User: The target is a lipid/polyisoprenoid-binding YceI-like domain-containing protein from Mycobacteriaceae, and the binder is a nanobody.
Target sequence: MSAVTTFLSSPEAVGVWSLDTEQSSIRFENGTMWGALKVRGAFTDFSGSGEIKDAKTVSGRIDIKAASIDTGLGTRDHDLRRSNFFDTDHYPDITIVVKSGEPAGGDAARLNADLTVKGITGPLPLKVDITPLGDGGVRLTTETTVTRKQFAVEGNFLGMVGNKTKLKASVVFRKV
Starting nanobody sequence: EVQLVESGGGLVQAGGSLRLSCVASGIPLSDHPQAWYRQPPGNERDWVATIRGEITNYADSVKGRFTVSRDNAKNTLYLQMNSLEPEDTATYYCWDNAHLIWGQGTLVTVSS

This is the structural model for those sequences.
Amino acid sequence: MSAVTTFLSSPEAVGVWSLDTEQSSIRFENGTMWGALKVRGAFTDFSGSGEIKDAKTVSGRIDIKAASIDTGLGTRDHDLRRSNFFDTDHYPDITIVVKSGEPAGGDAARLNADLTVKGITGPLPLKVDITPLGDGGVRLTTETTVTRKQFAVEGNFLGMVGNKTKLKASVVFRKV
Amino acid sequence: EVQLVESGGGLVQAGGSLRLSCVASGIPLSDHPQAWYRQPPGNERDWVATIRGEITNYADSVKGRFTVSRDNAKNTLYLQMNSLEPEDTATYYCWDNAHLIWGQGTLVTVSS
């Protein structure tokens, strides 16, 4: 029996969980025209919740403020908020909704989630690693690739090429 | 009841063409995004194309060969597939963004 299966079956898991934004990060990276260099950034304003009813009934939601994008260059961040990129005035939220999850062996789980960007929703299967923290919280870490053209994020960031973006998330949840 | 039903799949020689249809019932397809996905044998579903209003987007692997369109009077989403390659072999699914539902899928097999 995996550690994740044991945790999900325990009474300590059942309940509502809240995302601890201050101990969490949602980052991304994208390749450039010039080879090995990457454009890296983060979203700095997000919130979330989850619920575990039993080992087979899990759900969750993360809401990300698209305008909180931060790549370390103010002019680039301004461009990313414009209509041909994230169009943050019209679509202020990026949303991840977890519909179900199951253990995936060891400390891992598979989440059946949907991602919404610019009002376009697509499936986002996630494999997450779950790390208990000594204070009762849990950290979920995952890395996945998202195709930005699928969500009509079509602009060219200076030097950015291709339509695949690596999403790296490390999020802490705490029982409410 | 809301349903999406794909049709038009089959066996085709490399270089050939097929037109897939996705007929919706219980929902109008207008003004909401729809998409085509495909699942190659033994692989995950991959995004193929999205249509929102008059705006279309395509995966790099199909751009220039595939065309997504919609006929609102017939409540039908189409995928015109030209210059088919064996790598296009997959079960093709339509997806409706408004109700977050899939069709049953239609199998396309491209022989070399």
Structures and outcomes alike are computed here, so any change in binding is a prediction, not a measurement. Counting residues sequentially along each chain, what does L100S do to the starting design?

Expert: The variant is predicted to bind far worse, so the starting design remains the best design so far. Leu100 sits in the nanobody's CDR3 and packs against the target's Thr121. Ser100 has no reliably modelled position, so its new contacts can't be read. One plausible reason is that Ser is too small and polar to replace Leu's packing in this version of the loop.

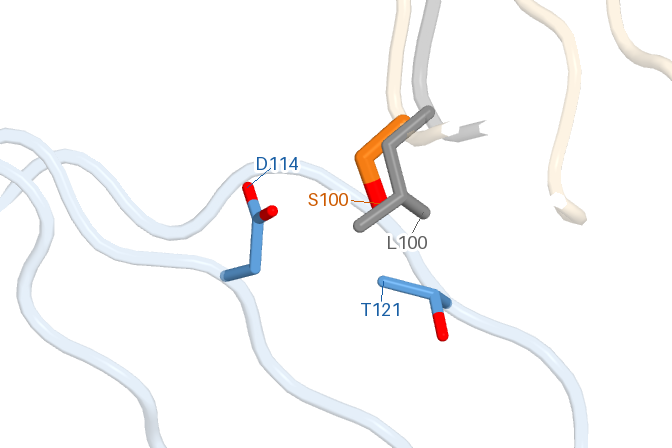
Close-up of L100S, with the old side chain in gray, the new one in orange, and the target's Asp114 and Thr121 in blue. Dashes in these pictures mark polar contacts in a single prediction; the text goes by what most predictions agree on, which may be fewer bonds.

User: What about R52Y/L100S, which pairs that CDR3 swap with one in CDR2?

Expert: Predicted affinity decreases greatly, and neither swap is kept. In the starting design, the binder's Arg52 hydrogen-bonds to the target's Tyr91 and to the backbone of Lys118, and it also packs on Ile120. Neither new side chain is placed with confidence. Tyr lacks Arg's charge and may not replace its polar contacts, but L100S is already predicted to be harmful alone, so this variant can't show what R52Y contributes.

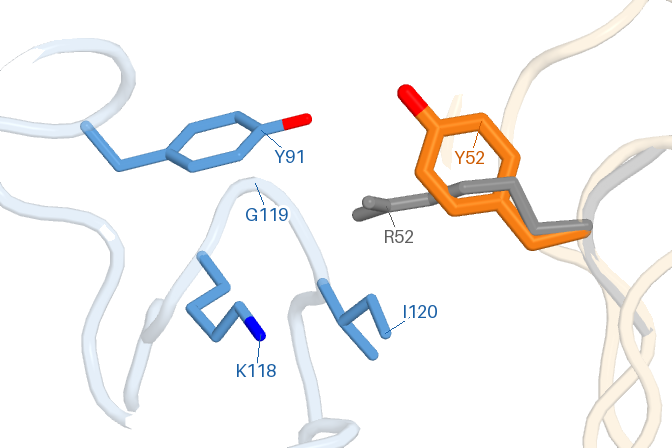
Close-up of R52Y, laid onto the earlier design's pose, near the target's Tyr91, Lys118, Gly119 and Ile120.

User: And R52E, made alone in the starting design?

Expert: This swap is predicted to be strongly deleterious, and Arg52 stays. Glu is shorter than Arg and carries the opposite charge, so it is probably a poor substitute for a side chain that reaches Tyr91, the Lys118 backbone and Ile120 together. The model gives Glu52 no dependable position, so which of those contacts survive is unknown.

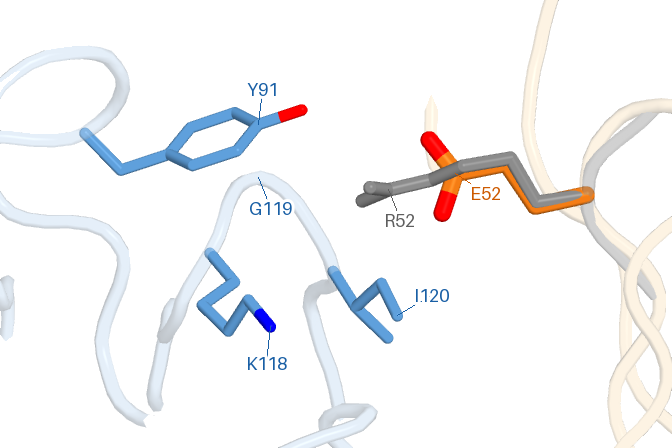
Close-up of R52E, laid onto the earlier design's pose, near the target's Tyr91, Lys118, Gly119 and Ile120.

User: Next is P33A, in CDR1. How does the starting design take it?

Expert: It is predicted to bind worse, though the drop is smaller than for the swaps at 52. The best design so far is unchanged. Pro33 makes only slight contact with the target's Gly119 and Ile120, and Ala33 can't be placed confidently. Ala is smaller, so it may offer less surface there, but contacts this light don't fully explain the loss.

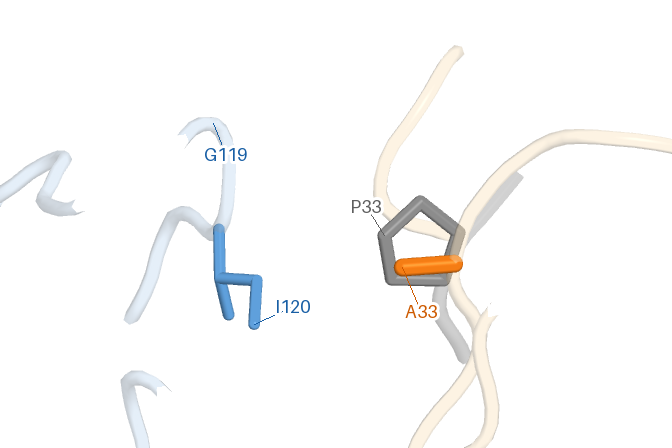
Close-up of P33A near the target's Gly119 and Ile120.

User: What happens with N97R, in CDR3?

Expert: Predicted affinity falls sharply, so Asn97 is retained. Its side chain hydrogen-bonds to the backbone of the target's Gly119 and Thr121 and packs on Ile120 and Thr121. Arg is much larger and charged, and probably doesn't fit where the compact, neutral Asn does. Its modelled position is too uncertain to say what it touches instead.

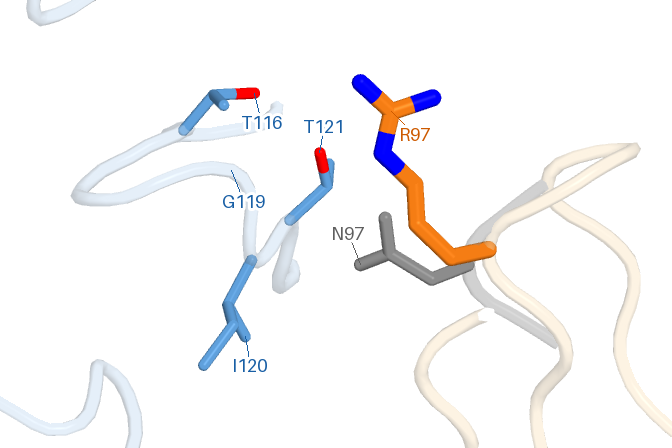
Close-up of N97R, laid onto the earlier design's pose, near the target's Thr116, Gly119, Ile120 and Thr121.

User: Now N57Y/L100K, one swap in CDR2 and one in CDR3. What is the result?

Expert: The pair is predicted to be beneficial, and both swaps are carried forward. At 57, Asn's hydrogen bond to the target's Glu154 gives way to Tyr packing on Lys149, Ala152 and Glu154. At 100, Lys still packs on Thr121, as Leu did. Tyr's larger aromatic surface may help, but the swaps came together, so the gain can't be assigned to either.

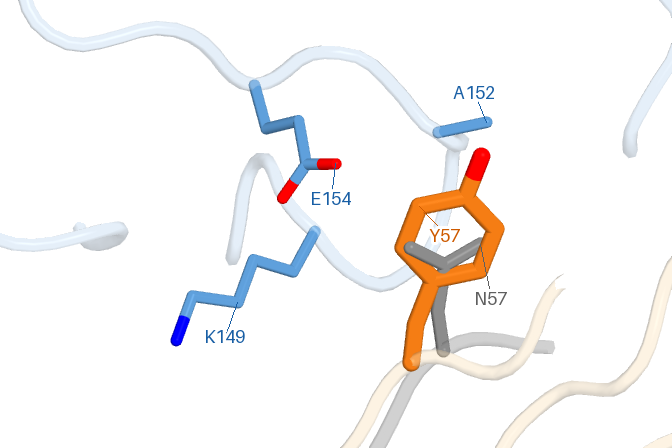
Close-up of N57Y near the target's Lys149, Ala152 and Glu154.

User: Starting from that design, what does Y57R/N97G do?

Expert: The variant is predicted to bind far worse, so Tyr57 and Asn97 both stay. Arg57 gives up Tyr's aromatic surface and puts a positive charge near the target's Lys149, while Gly97 has no side chain to hydrogen-bond with Gly119 and Thr121. Either change could hurt, but the trial doesn't separate them, and neither residue is confidently placed.

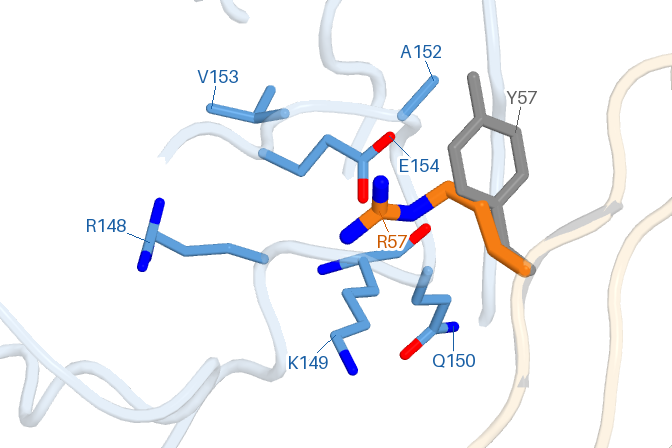
Close-up of Y57R, laid onto the earlier design's pose, near the target's Arg148, Lys149, Gln150, Ala152, Val153 and Glu154.

User: And Y57H/N97H, which puts His at the same two positions?

Expert: Again a large predicted loss, and again nothing is kept. His is aromatic but smaller than Tyr, so it may cover less of the Lys149, Ala152 and Glu154 patch. At 97 it is bulkier than Asn, which may suit the site poorly. Both positions are modelled without confidence, and their effects remain entangled.

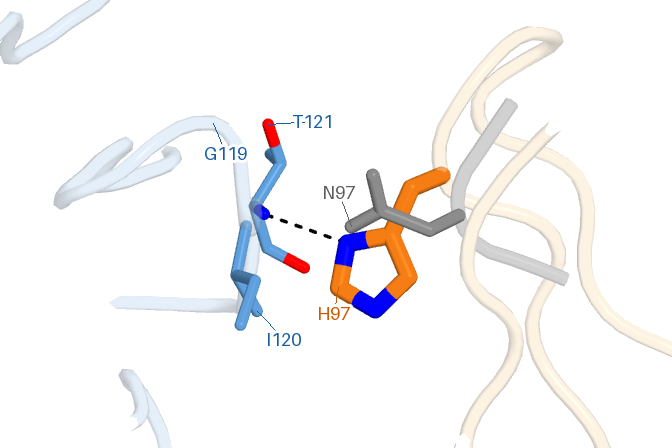
Close-up of N97H near the target's Gly119, Ile120 and Thr121.

User: How does R52Y do by itself in the best design so far, which carries Tyr57 and Lys100?

Expert: It is predicted to be strongly deleterious, this time with no second swap to share the blame. Arg52 stays. In this design it hydrogen-bonds to the Lys118 backbone and packs on Ile120. Tyr is aromatic but uncharged, and probably can't supply the same mix of contacts; its own position is unclear.

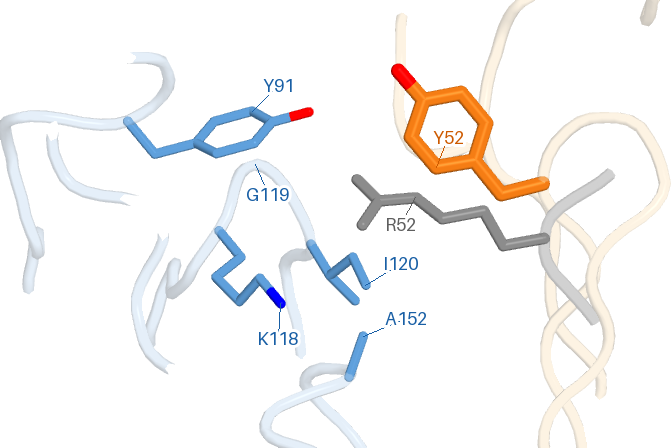
Close-up of R52Y near the target's Tyr91, Lys118, Gly119, Ile120 and Ala152.

User: What does N97S do in that same design?

Expert: Predicted affinity increases, and Ser97 joins the best design so far. The contact list alone doesn't explain why: Ser keeps the hydrogen bond to the Thr121 backbone but loses the one to Gly119 and the packing on Ile120. Elsewhere, the binder's Thr50 gains a hydrogen bond to the Gln150 backbone, while Tyr57 no longer packs on Lys149. Perhaps a smaller polar residue lets the surroundings settle better.

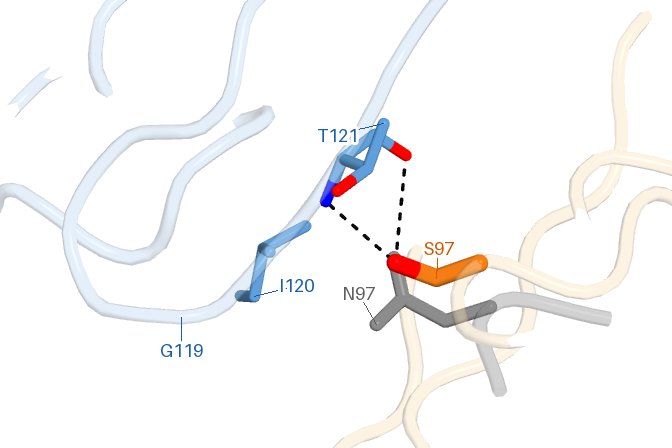
Close-up of N97S near the target's Gly119, Ile120 and Thr121.

User: With Ser97 in place, what about P33Q/R52L?

Expert: The pair is predicted to bind far worse, and the best design so far stands. Pro33 now packs on the target's Ile120. Arg52 does too, and hydrogen-bonds to the Lys118 backbone despite sitting near that residue's like charge. Leu52 could offer greasy contact but no side-chain hydrogen bond, a likely weakness. Gln33's share is unknown, and neither new residue has a trustworthy position.

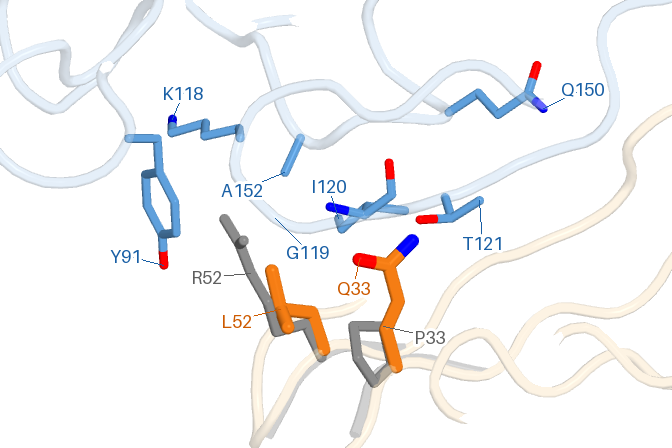
Close-up of P33Q and R52L, laid onto the earlier design's pose, near the target's Tyr91, Lys118, Gly119, Ile120, Thr121, Gln150 and Ala152.

User: And R52Y in this Ser97 design?

Expert: It is predicted to be strongly deleterious here as well, so Arg52 is kept. Removing Arg's positive charge would relieve the repulsion with the target's Lys118, yet the prediction still favors Arg. Its hydrogen bond and its packing on Ile120 presumably matter more. Tyr52 isn't confidently placed.

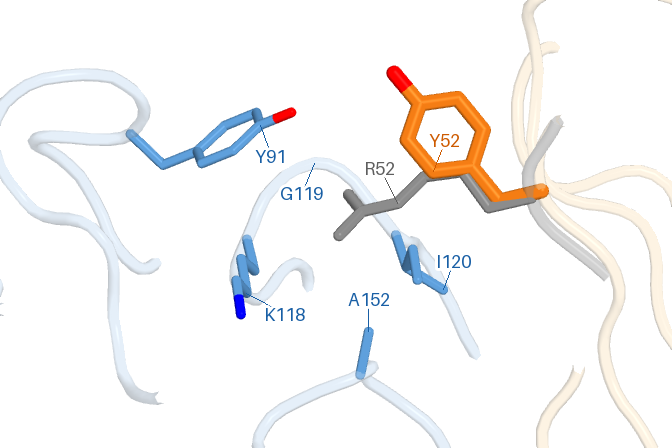
Close-up of R52Y, laid onto the earlier design's pose, near the target's Tyr91, Lys118, Gly119, Ile120 and Ala152.

User: What does P33T do on its own?

Expert: Predicted affinity drops sharply, and Pro33 remains. Thr33 still packs on Ile120, so the direct contact doesn't account for the result. The visible change is elsewhere: the binder's Thr50 loses its hydrogen bond to the Gln150 backbone. Thr is also more polar than Pro, which may suit a spot beside Ile120 less well.

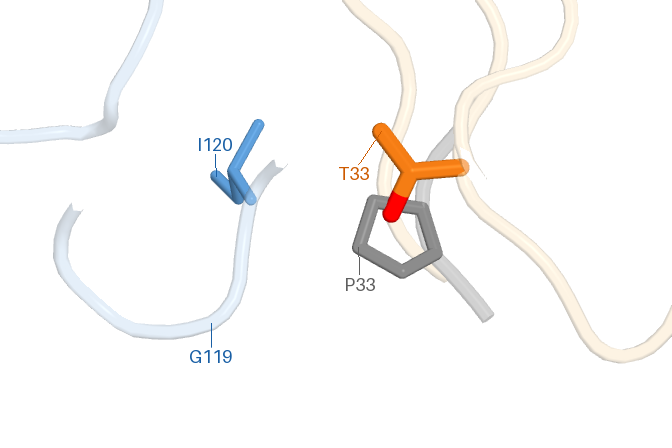
Close-up of P33T near the target's Gly119 and Ile120.

User: Now Y57N, which changes only position 57. How does it fare?

Expert: The variant is predicted to bind far worse, so Tyr57 stays. Tyr packs on the target's Ala152 and Glu154, whereas Asn only grazes them and Lys149. The likely reason is the loss of a large aromatic surface. Because this swap stands alone, it supports Tyr over Asn directly, at least in this design.

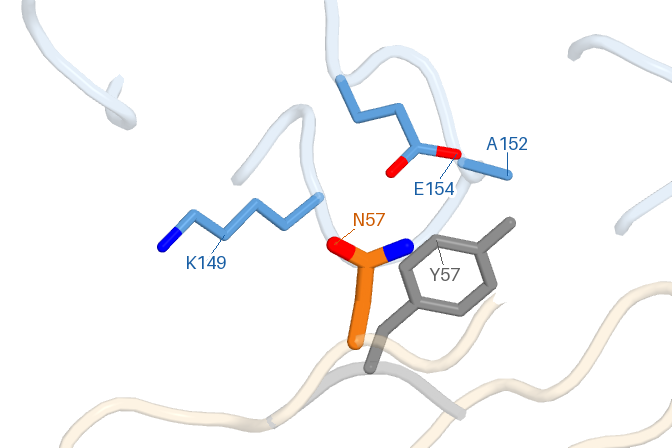
Close-up of Y57N near the target's Lys149, Ala152 and Glu154.

User: What about K100S, in the design with Tyr57 and Ser97?

Expert: It is predicted to bind better, and Ser100 is carried forward. Lys100 packs on Thr121; Ser100 hydrogen-bonds to Asp114 instead, and the binder's Trp95 picks up packing on Thr121. A small polar side chain may suit this version of the loop. Ser at 100 is predicted to be harmful in the starting design, so its value seems to depend on its surroundings.

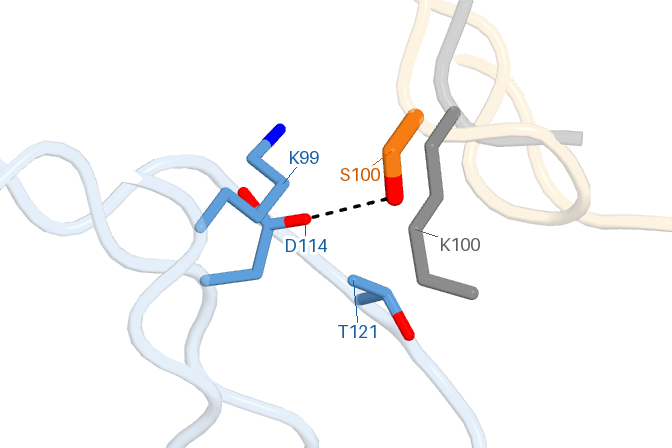
Close-up of K100S near the target's Lys99, Asp114 and Thr121.

User: And P33A/S100R, made in the design that now has Ser100?

Expert: The pair is predicted to be deleterious, and neither swap is kept. Ala33 still packs on Ile120. Arg100 packs on Asp114 and Thr121, but Ser's hydrogen bond to Asp114 is gone. Arg's opposite charge to Asp114 evidently doesn't rescue the variant; its bulk may be a drawback, though P33A could account for some or all of the loss.

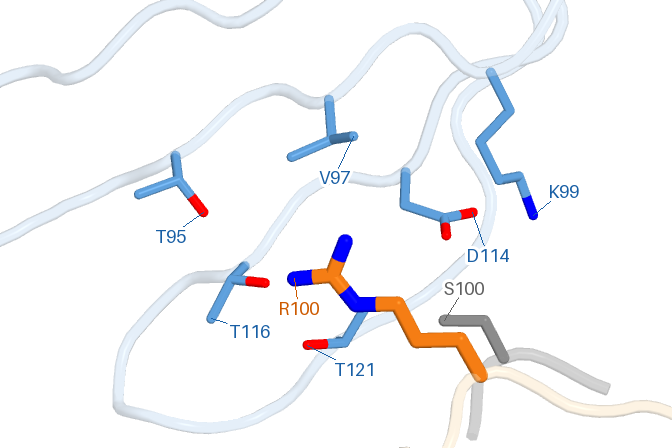
Close-up of S100R near the target's Thr95, Val97, Lys99, Asp114, Thr116 and Thr121.

User: Which design ends up best overall, and what does this target want from a binder?

Expert: The best is the design carrying N57Y, N97S and L100S, predicted to bind far better than the start, with moderate confidence in its modelled interface.
Final nanobody sequence: EVQLVESGGGLVQAGGSLRLSCVASGIPLSDHPQAWYRQPPGNERDWVATIRGEITYYADSVKGRFTVSRDNAKNTLYLQMNSLEPEDTATYYCWDSAHSIWGQGTLVTVSS

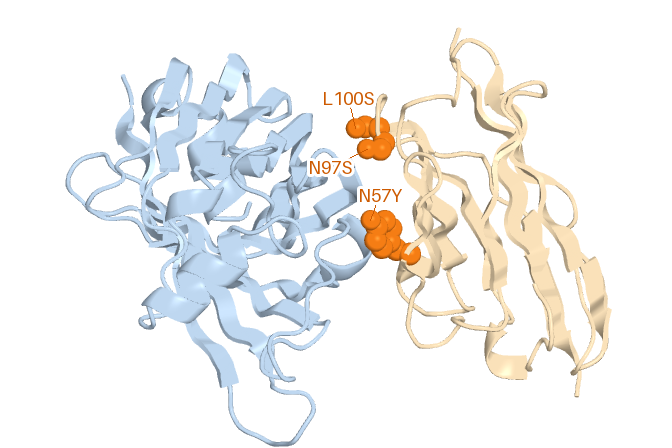
The whole final complex, with the target in pale blue, the binder in pale orange, and the side chains that differ from the start as orange spheres.

The predictions favor Arg at 52, for its hydrogen bond to the Lys118 backbone and its packing on Ile120; Glu and Tyr each fare far worse alone, and Leu does so in a pair. They favor Pro at 33 beside Ile120, where Ala and Thr each lose out. At 57, a broad aromatic Tyr suits Ala152 and Glu154 better than Asn, while Arg and His fail only in pairs.

CDR3 favors small polar residues. Ser97 keeps a hydrogen bond to the Thr121 backbone, and large, charged Arg there is best avoided. Ser100 reaches Asp114, but is favored only once Tyr57 and Ser97 are present, so position 100 should be judged in context.

Around these, the binder's Trp95 covers Thr121, Gly122 and Pro123; Tyr37 and Trp102 pack on Pro123; Trp47 packs on Thr147, Lys149 and Gln150; and Asp60 forms a salt bridge with Lys149. None of these was varied, so keeping them is a sensible inference from their contacts, not a tested lesson.